The target is 7,8-dihydroneopterin aldolase from Actinomycetes.

Target sequence: MGGDVPGTIELKGLTVHGHHGVYENERAQGQAFVVDVSLEVDLQKSIASDEVGDTVHYGELADELAAIVAGEPVKLIETLTSRLLDHCLSSPLVQAATVTVHKPHAPIPHAFGDVAVTLSGRRS

Starting nanobody, numbered sequentially along the chain: QVQLVESGGGSVQAGGSLRLSCAASGRTSNINIMAWFRQAPGKERENVAVITWRSGVTYYAESVKGRFTISRDNAKNTVYLQMNSLKPEDTAVYYCAAYAVRPDGGYTYDIDTYWGQGTQVTVSS

The two are predicted to dock like this:
């Protein structure tokens, strides 16, 4: 008997310098990556209590995701995306998450706007 | 706008320890992440450790995990890298990096990256 209040918390446009990629100059010099996150959370308790401790701390999450992007390099952006997704789902209030990683300056010898990978997952 | 100065490098025998420092000055209020990188002769620059400024979350390269510790002193705008159990493979120029939020970013999330000039660490067998 209790009401769930399902909601979405989004963090969009988190831009971090990282060294992910397969090419030597990418790993040495790095480039910008942009992260978008959409989290499905039950907001019932935080709405009722108005307490920061009862919700997802999106400022702290942003710092944590940024540290992953700035940290250990991987070769593929889907690997990075999977690491970020796993981190989001490790938060106990998050029921599902969708993460997109953009690599707008990917070393492709064509004019283009963006390259991105999106992964989704659910808790359990 | 942000200047980074590394110190503490030097020569040490394998198994020894060194502590690197990186002092940040200038427009430091927007720094949200600091990191250490290293580059050995003939190799690509690689991340060694990362720390978030506000929450203190750390990440380490697998090759240094358990041996190196990154820490920060917010009052001095300084990050440290304690390097224990040093190996000849740790010989490299070590660079400090800072990631700062650009004040005029539109949708908000442009990050400026700053690098120090590096400090040499040499580990002899």

Every structure and binding outcome here comes from prediction, and none has been measured.

## Trial 1: position 110

Problem: Suppose D110N were present in CDR3. Would the nanobody become a poorer binder?

Solution: No, it is predicted to be a far better one, and D110N is carried forward. Neither Asp110 nor Asn110 makes steady contact with the target, so the effect appears indirect. Elsewhere, the binder's Tyr99 gains a hydrogen bond to the target's His19. Removing a negative charge may help CDR3 settle against this rather acidic protein.

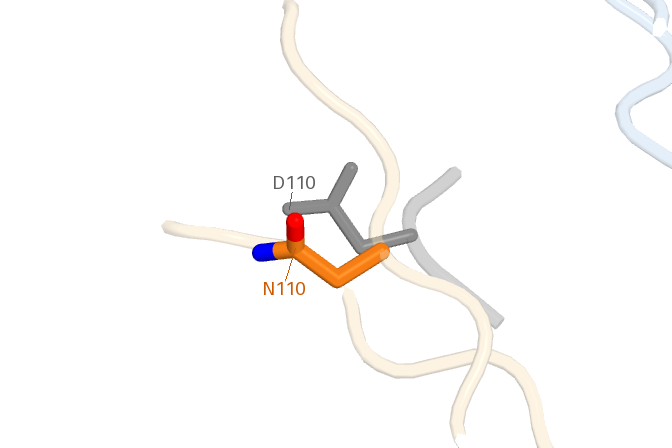
D110N, with the old binder laid onto the new pose and no target residue near enough to draw; close-ups show old side chains in gray, new ones in orange and target residues in blue. In every panel, a dashed line is a polar contact in that particular model; the text goes by what most predictions agree on, which may be fewer bonds.

## Trial 2: position 33

Problem: Explain what I33L, in CDR1, does to binding.

Solution: It impairs predicted binding and is dropped. Ile33 rests against the target's helical Ala66 and Ala70, whereas leucine only grazes these and Val16. The two side chains are equally large, so shape probably matters: isoleucine branches nearer the backbone, which may suit this shallow patch.

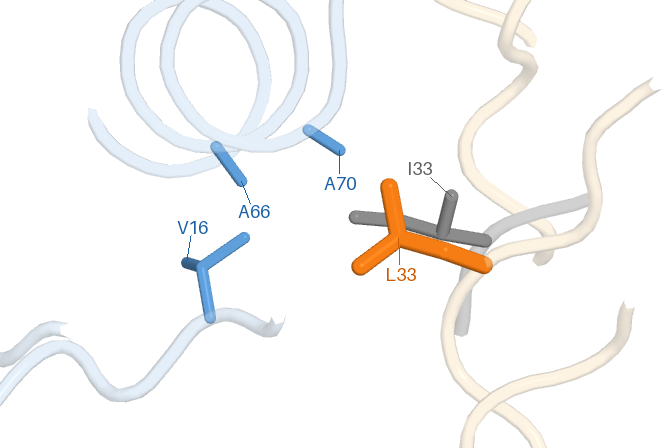
I33L beside the target's Val16, Ala66 and Ala70.

## Trial 3: position 113

Problem: Say whether T113D, in CDR3, hurts or helps binding.

Solution: It hurts, by prediction, so threonine stays. Thr113 lies against the target's His17, which aspartate hardly reaches. Trading a methyl-bearing side chain for a charged one likely weakens the packing on that ring. A new hydrogen bond from the binder's Arg54 to the backbone of the target's Gly59 does not make up the difference.

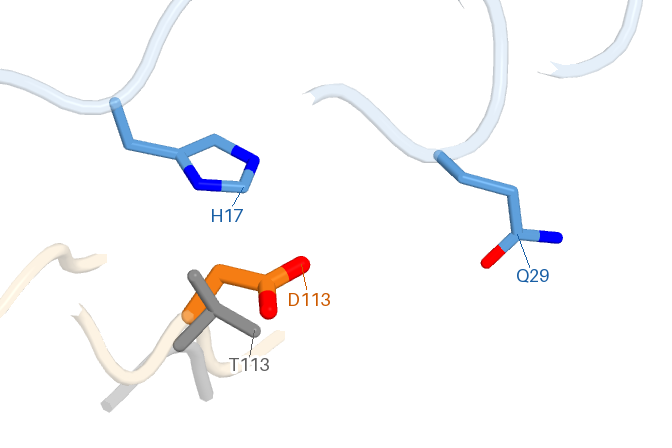
T113D with the target's His17 and Gln29.

## Trial 4: position 57

Problem: Where does V57P, in CDR2, stand relative to the current lead?

Solution: Far behind in predicted binding, and it is discarded. Val57 sits against the target's Asp63 and Glu64, but the variant cannot be placed reliably, so its contacts are unknown. Proline restricts the backbone and lacks an amide hydrogen, either of which could distort CDR2.

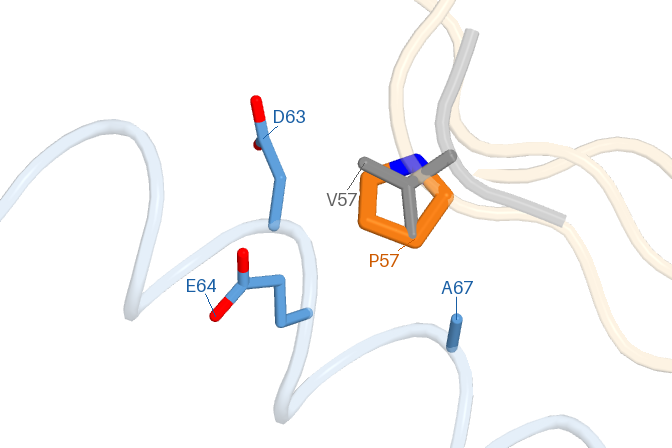
V57P near the target's Asp63, Glu64 and Ala67.

## Trial 5: positions 50 and 109

Problem: Does V50I+Y109R leave binding unchanged?

Solution: No, predicted binding falls steeply, and neither change is kept. In CDR2, Val50 meets the target's Ala67 and Ala70, while in CDR3, Tyr109 brushes the target's Gly13 and Thr15. No dependable complex emerges for the variant. Isoleucine might crowd the helix, or arginine might disturb the strand contact, but this trial cannot separate them.

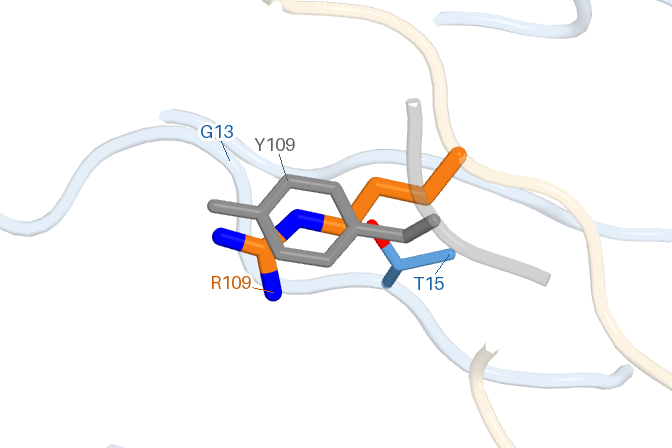
Y109R near the target's Gly13 and Thr15.

## Trial 6: positions 55 and 113

Problem: Suppose the current lead carried S55W+T113I. Would it bind more poorly?

Solution: Yes, much more poorly in the prediction, so both are rejected. Ser55 in CDR2 touches and hydrogen-bonds to the target's Asp63, and Thr113 contacts the target's His17. The variant's placement is uncertain. Replacing a small hydroxyl side chain with tryptophan could cost both the bond and the fit, though isoleucine may share the blame.

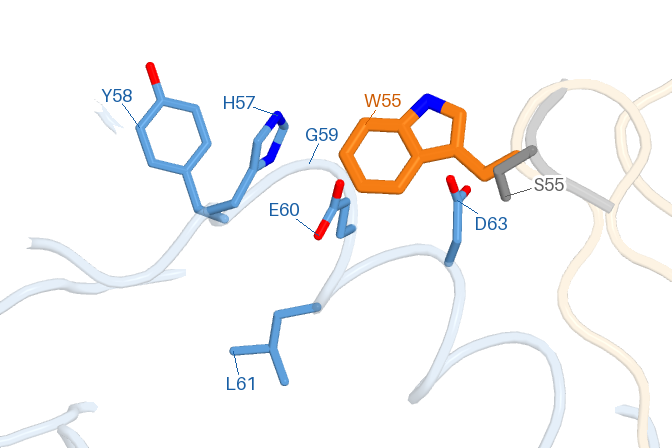
S55W, laid onto the earlier design's pose, with the target's His57 through Leu61 and Asp63.

## Trial 7: positions 55, 59 and 99

Problem: Explain how S55I+Y59D+Y99F affects binding.

Solution: It severely impairs predicted binding, leaving no trustworthy pose, and is set aside. Isoleucine cannot make Ser55's hydrogen bond to the target's Asp63, and phenylalanine lacks the hydroxyl that links Tyr99 to the target's His19. Aspartate puts a charge where Tyr59, in CDR2, covers the target's Ala67, Ile68 and Gly71. Any of these could contribute.

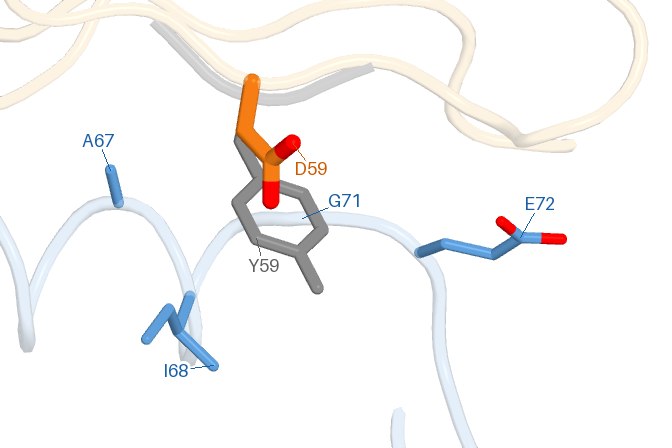
Y59D, laid onto the earlier design's pose, with the target's Ala67, Ile68, Gly71 and Glu72.

## Trial 8: positions 33, 102 and 109

Problem: Say whether I33F+R102Q+Y109F hurts or helps.

Solution: It is predicted to hurt badly, and the current lead stays. The variant finds no convincing position on the target. In CDR3, Arg102 has no steady contact to lose and Tyr109 only a light one. That casts suspicion on the bulky ring replacing Ile33 against the target's Ala66 and Ala70, although indirect effects on CDR3 remain possible.

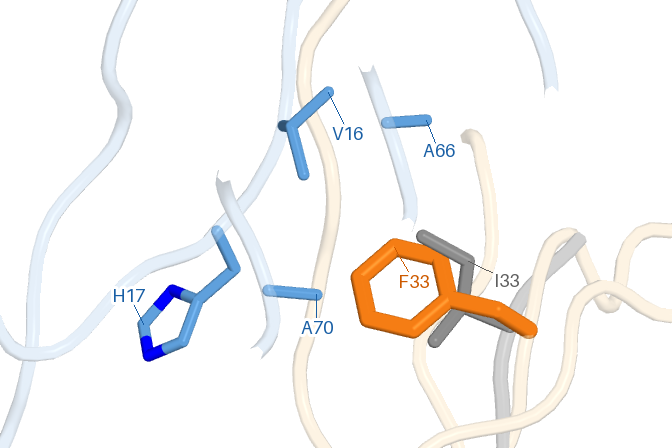
I33F, laid onto the earlier design's pose, with the target's Val16, His17, Ala66 and Ala70.

## Trial 9: position 57

Problem: Would you please tell me where V57G stands against the current lead?

Solution: Far behind, as computed, so valine remains. Glycine removes the side chain that meets the target's Asp63 and Glu64, and the modelled complex becomes unreliable. Together with proline, this suggests that position 57 needs ordinary backbone behaviour, some side chain to pack with, or both.

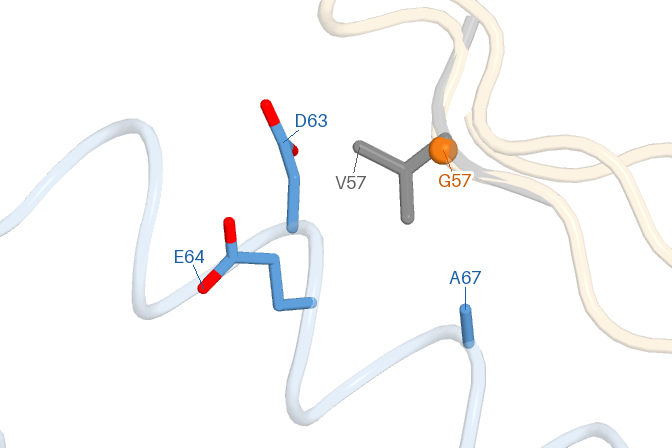
V57G, laid onto the earlier design's pose, near the target's Asp63, Glu64 and Ala67.

## Trial 10: positions 108, 111 and 113

Problem: Does T108G+I111V+T113V, all in CDR3, leave binding unchanged?

Solution: No, predicted binding goes up, and this becomes the current lead. Position 108 makes no steady contact before or after. Val111 keeps isoleucine's contacts with the target's Thr15 and His17 but gives up Val16. Val113 still meets His17, offering threonine's shape without its polarity. The binder's Tyr99 also gains contact with the target's Ala70. The loop may sit more comfortably, but no single change can be credited.

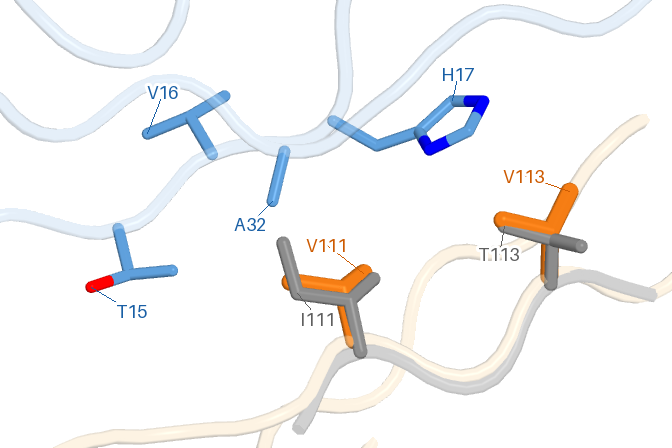
I111V+T113V with the target's Thr15, Val16, His17 and Ala32.

## Trial 11: positions 57, 59 and 111

Problem: Suppose V57R+Y59M+V111Y were introduced. Would the binder be poorer?

Solution: Yes, it is predicted to be poorer, and the set is dropped. Tyr111 trades valine's contacts for packing on the target's Leu14, Val16 and Ala66, a hydrogen bond to Asp63 and a backbone bond with Thr15. Arg57 keeps the target's Glu64 but loses Asp63, and Met59 keeps Ala67 and Ile68 but loses Gly71.

The whole binder shifts. Its Asn32 gains a hydrogen bond to the target's Asp63, but Ile33 exchanges the target's Ala70 for Ala67, and Asn47 loses a hydrogen bond to the backbone of the target's Glu72. New contacts apparently need not repay disturbing the existing fit.

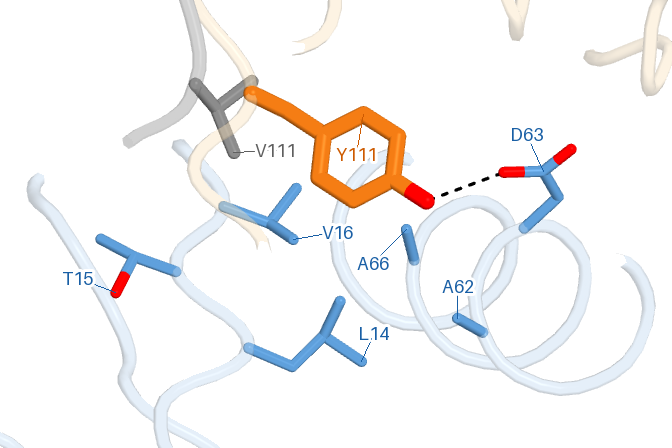
V111Y, with the old binder laid onto the new pose, among the target's Leu14, Thr15, Val16, Ala62, Asp63 and Ala66.

## Trial 12: positions 58 and 59

Problem: Explain what T58S+Y59A, in CDR2, does to binding.

Solution: It enhances predicted binding, and both changes join the current lead. Neither Thr58 nor Ser58 steadily touches the target. Ala59 keeps tyrosine's contact with the target's Ala67 while losing Ile68 and Gly71. These contacts do not explain the gain, though the ring is evidently dispensable in this pairing.

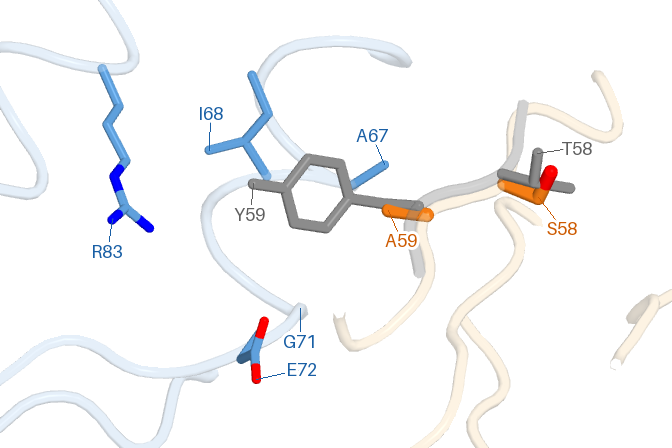
T58S+Y59A with the target's Ala67, Ile68, Gly71, Glu72 and Arg83.

## Trial 13: positions 33, 55 and 111

Problem: Say whether I33V+S55G+V111D hurts or helps.

Solution: It hurts predicted binding greatly and is rejected. The pose moves, with Val33 meeting the target's Ala67 instead of Ala66 and Ala70. Gly55 loses serine's hydrogen bond to the target's Asp63. Asp111 gives up valine's packing on the target's Thr15 and His17, merely skimming His17 and Ala32. All three CDRs seem to lose their footing together, so the blame cannot be divided.

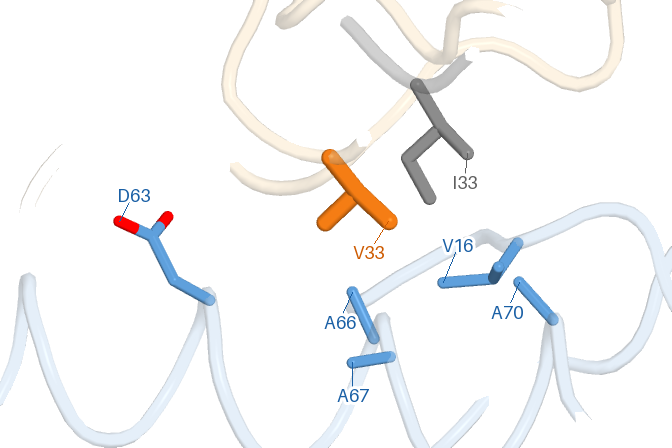
I33V with the target's Val16, Asp63, Ala66, Ala67 and Ala70.

## Trial 14: position 57

Problem: Where does V57A stand relative to the current lead?

Solution: About level in predicted binding, so Val57 is retained. Alanine still contacts the target's Asp63 and Glu64, and the binder's Arg54 gains a hydrogen bond to the backbone of the target's Gly59. Given the glycine and proline results, a methyl group on a conventional backbone appears sufficient here.

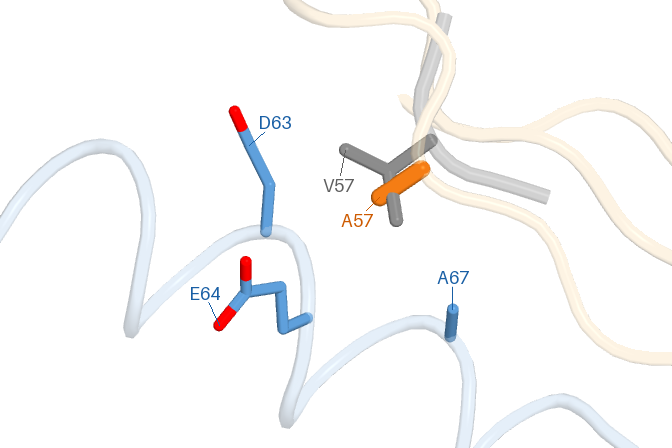
V57A beside the target's Asp63, Glu64 and Ala67.

## Trial 15: positions 33 and 57

Problem: Does I33F+V57D leave binding unchanged?

Solution: No, predicted binding drops sharply, with no credible pose, and the pair is discarded. Aspartate would face the target's negatively charged Asp63 and Glu64, inviting repulsion. Phenylalanine may again be too bulky for the target's Ala66 and Ala70. Neither is tested alone, so both explanations are inferences.

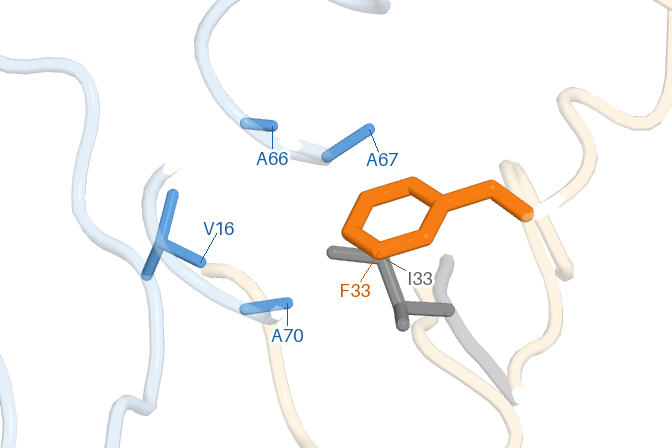
I33F near the target's Val16, Ala66, Ala67 and Ala70.

## Trial 16: positions 52 and 109

Problem: Suppose T52G+Y109R were present. Would binding be poorer?

Solution: Yes, poorer by prediction, and neither is kept. In CDR2, Gly52 loses threonine's contact with the target's Asp63, and Ser55's hydrogen bond to that residue disappears too. Arg109 replaces tyrosine's packing on the target's Thr15 with glancing contacts there and at Ala32, Val34, Pro104, His105 and Asp114. The backbone of the binder's Gly108 gains a hydrogen bond to Thr15, apparently too little to compensate.

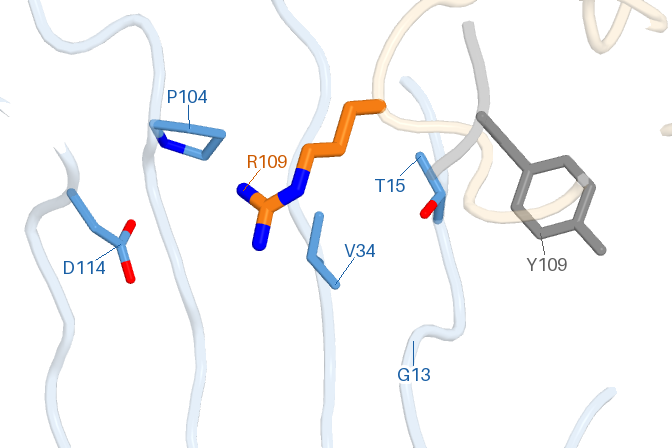
Y109R with the target's Gly13, Thr15, Val34, Pro104 and Asp114.

## The resulting design

The best design comes from trial 12 and carries T58S+Y59A+T108G+D110N+I111V+T113V. Its interface is confidently modelled, and it is predicted to bind far better than the start.

Final sequence: QVQLVESGGGSVQAGGSLRLSCAASGRTSNINIMAWFRQAPGKERENVAVITWRSGVSAYAESVKGRFTISRDNAKNTVYLQMNSLKPEDTAVYYCAAYAVRPDGGYGYNVDVYWGQGTQVTVSS

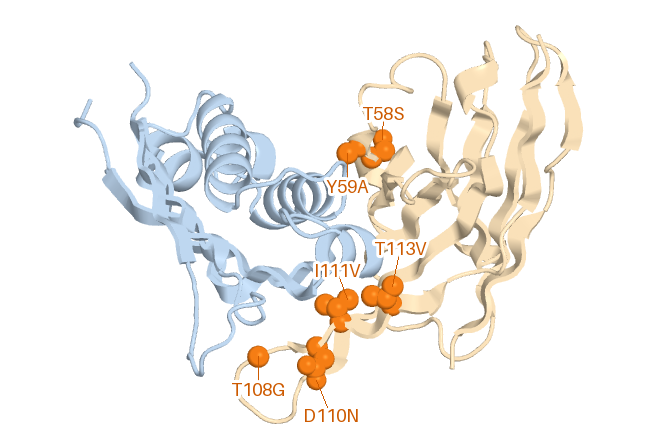
The final complex, with the target pale blue, the binder pale orange and side chains that differ from the start as orange spheres.

## What this target wants

Along the target's helix, the predictions favor compact, uncharged side chains. The binder's Ile33 covers Ala66 and Ala70, Val50 meets Ala67, Ala70 and Gly71, and Ala59 touches Ala67. At the target's Asp63, they favor keeping the binder's Thr52 for packing and Ser55 for a hydrogen bond, with valine or alanine at 57 against Asp63 and Glu64.

Along the target's strand, they favor Tyr109 and Val111 on Thr15, and Tyr99, Val111 and Val113 on His17. Asparagine is preferred to aspartate at binder position 110, despite making no steady contact. The framework contributes too: Phe37 meets the target's His19, Asn47 meets Gly71 and Glu72, and Glu62 makes a backbone hydrogen bond to Glu72. The binder's Glu44 forms a salt bridge with the target's Arg27, though it also lies near the like-charged Glu24.

The predictions argue against leucine at binder position 33, proline or glycine at 57, and aspartate at 113. Less certainly, because they appear only in combinations, they also discourage phenylalanine or valine at 33, replacing Ser55, arginine at 109, and aspartate at 57, 59 or 111.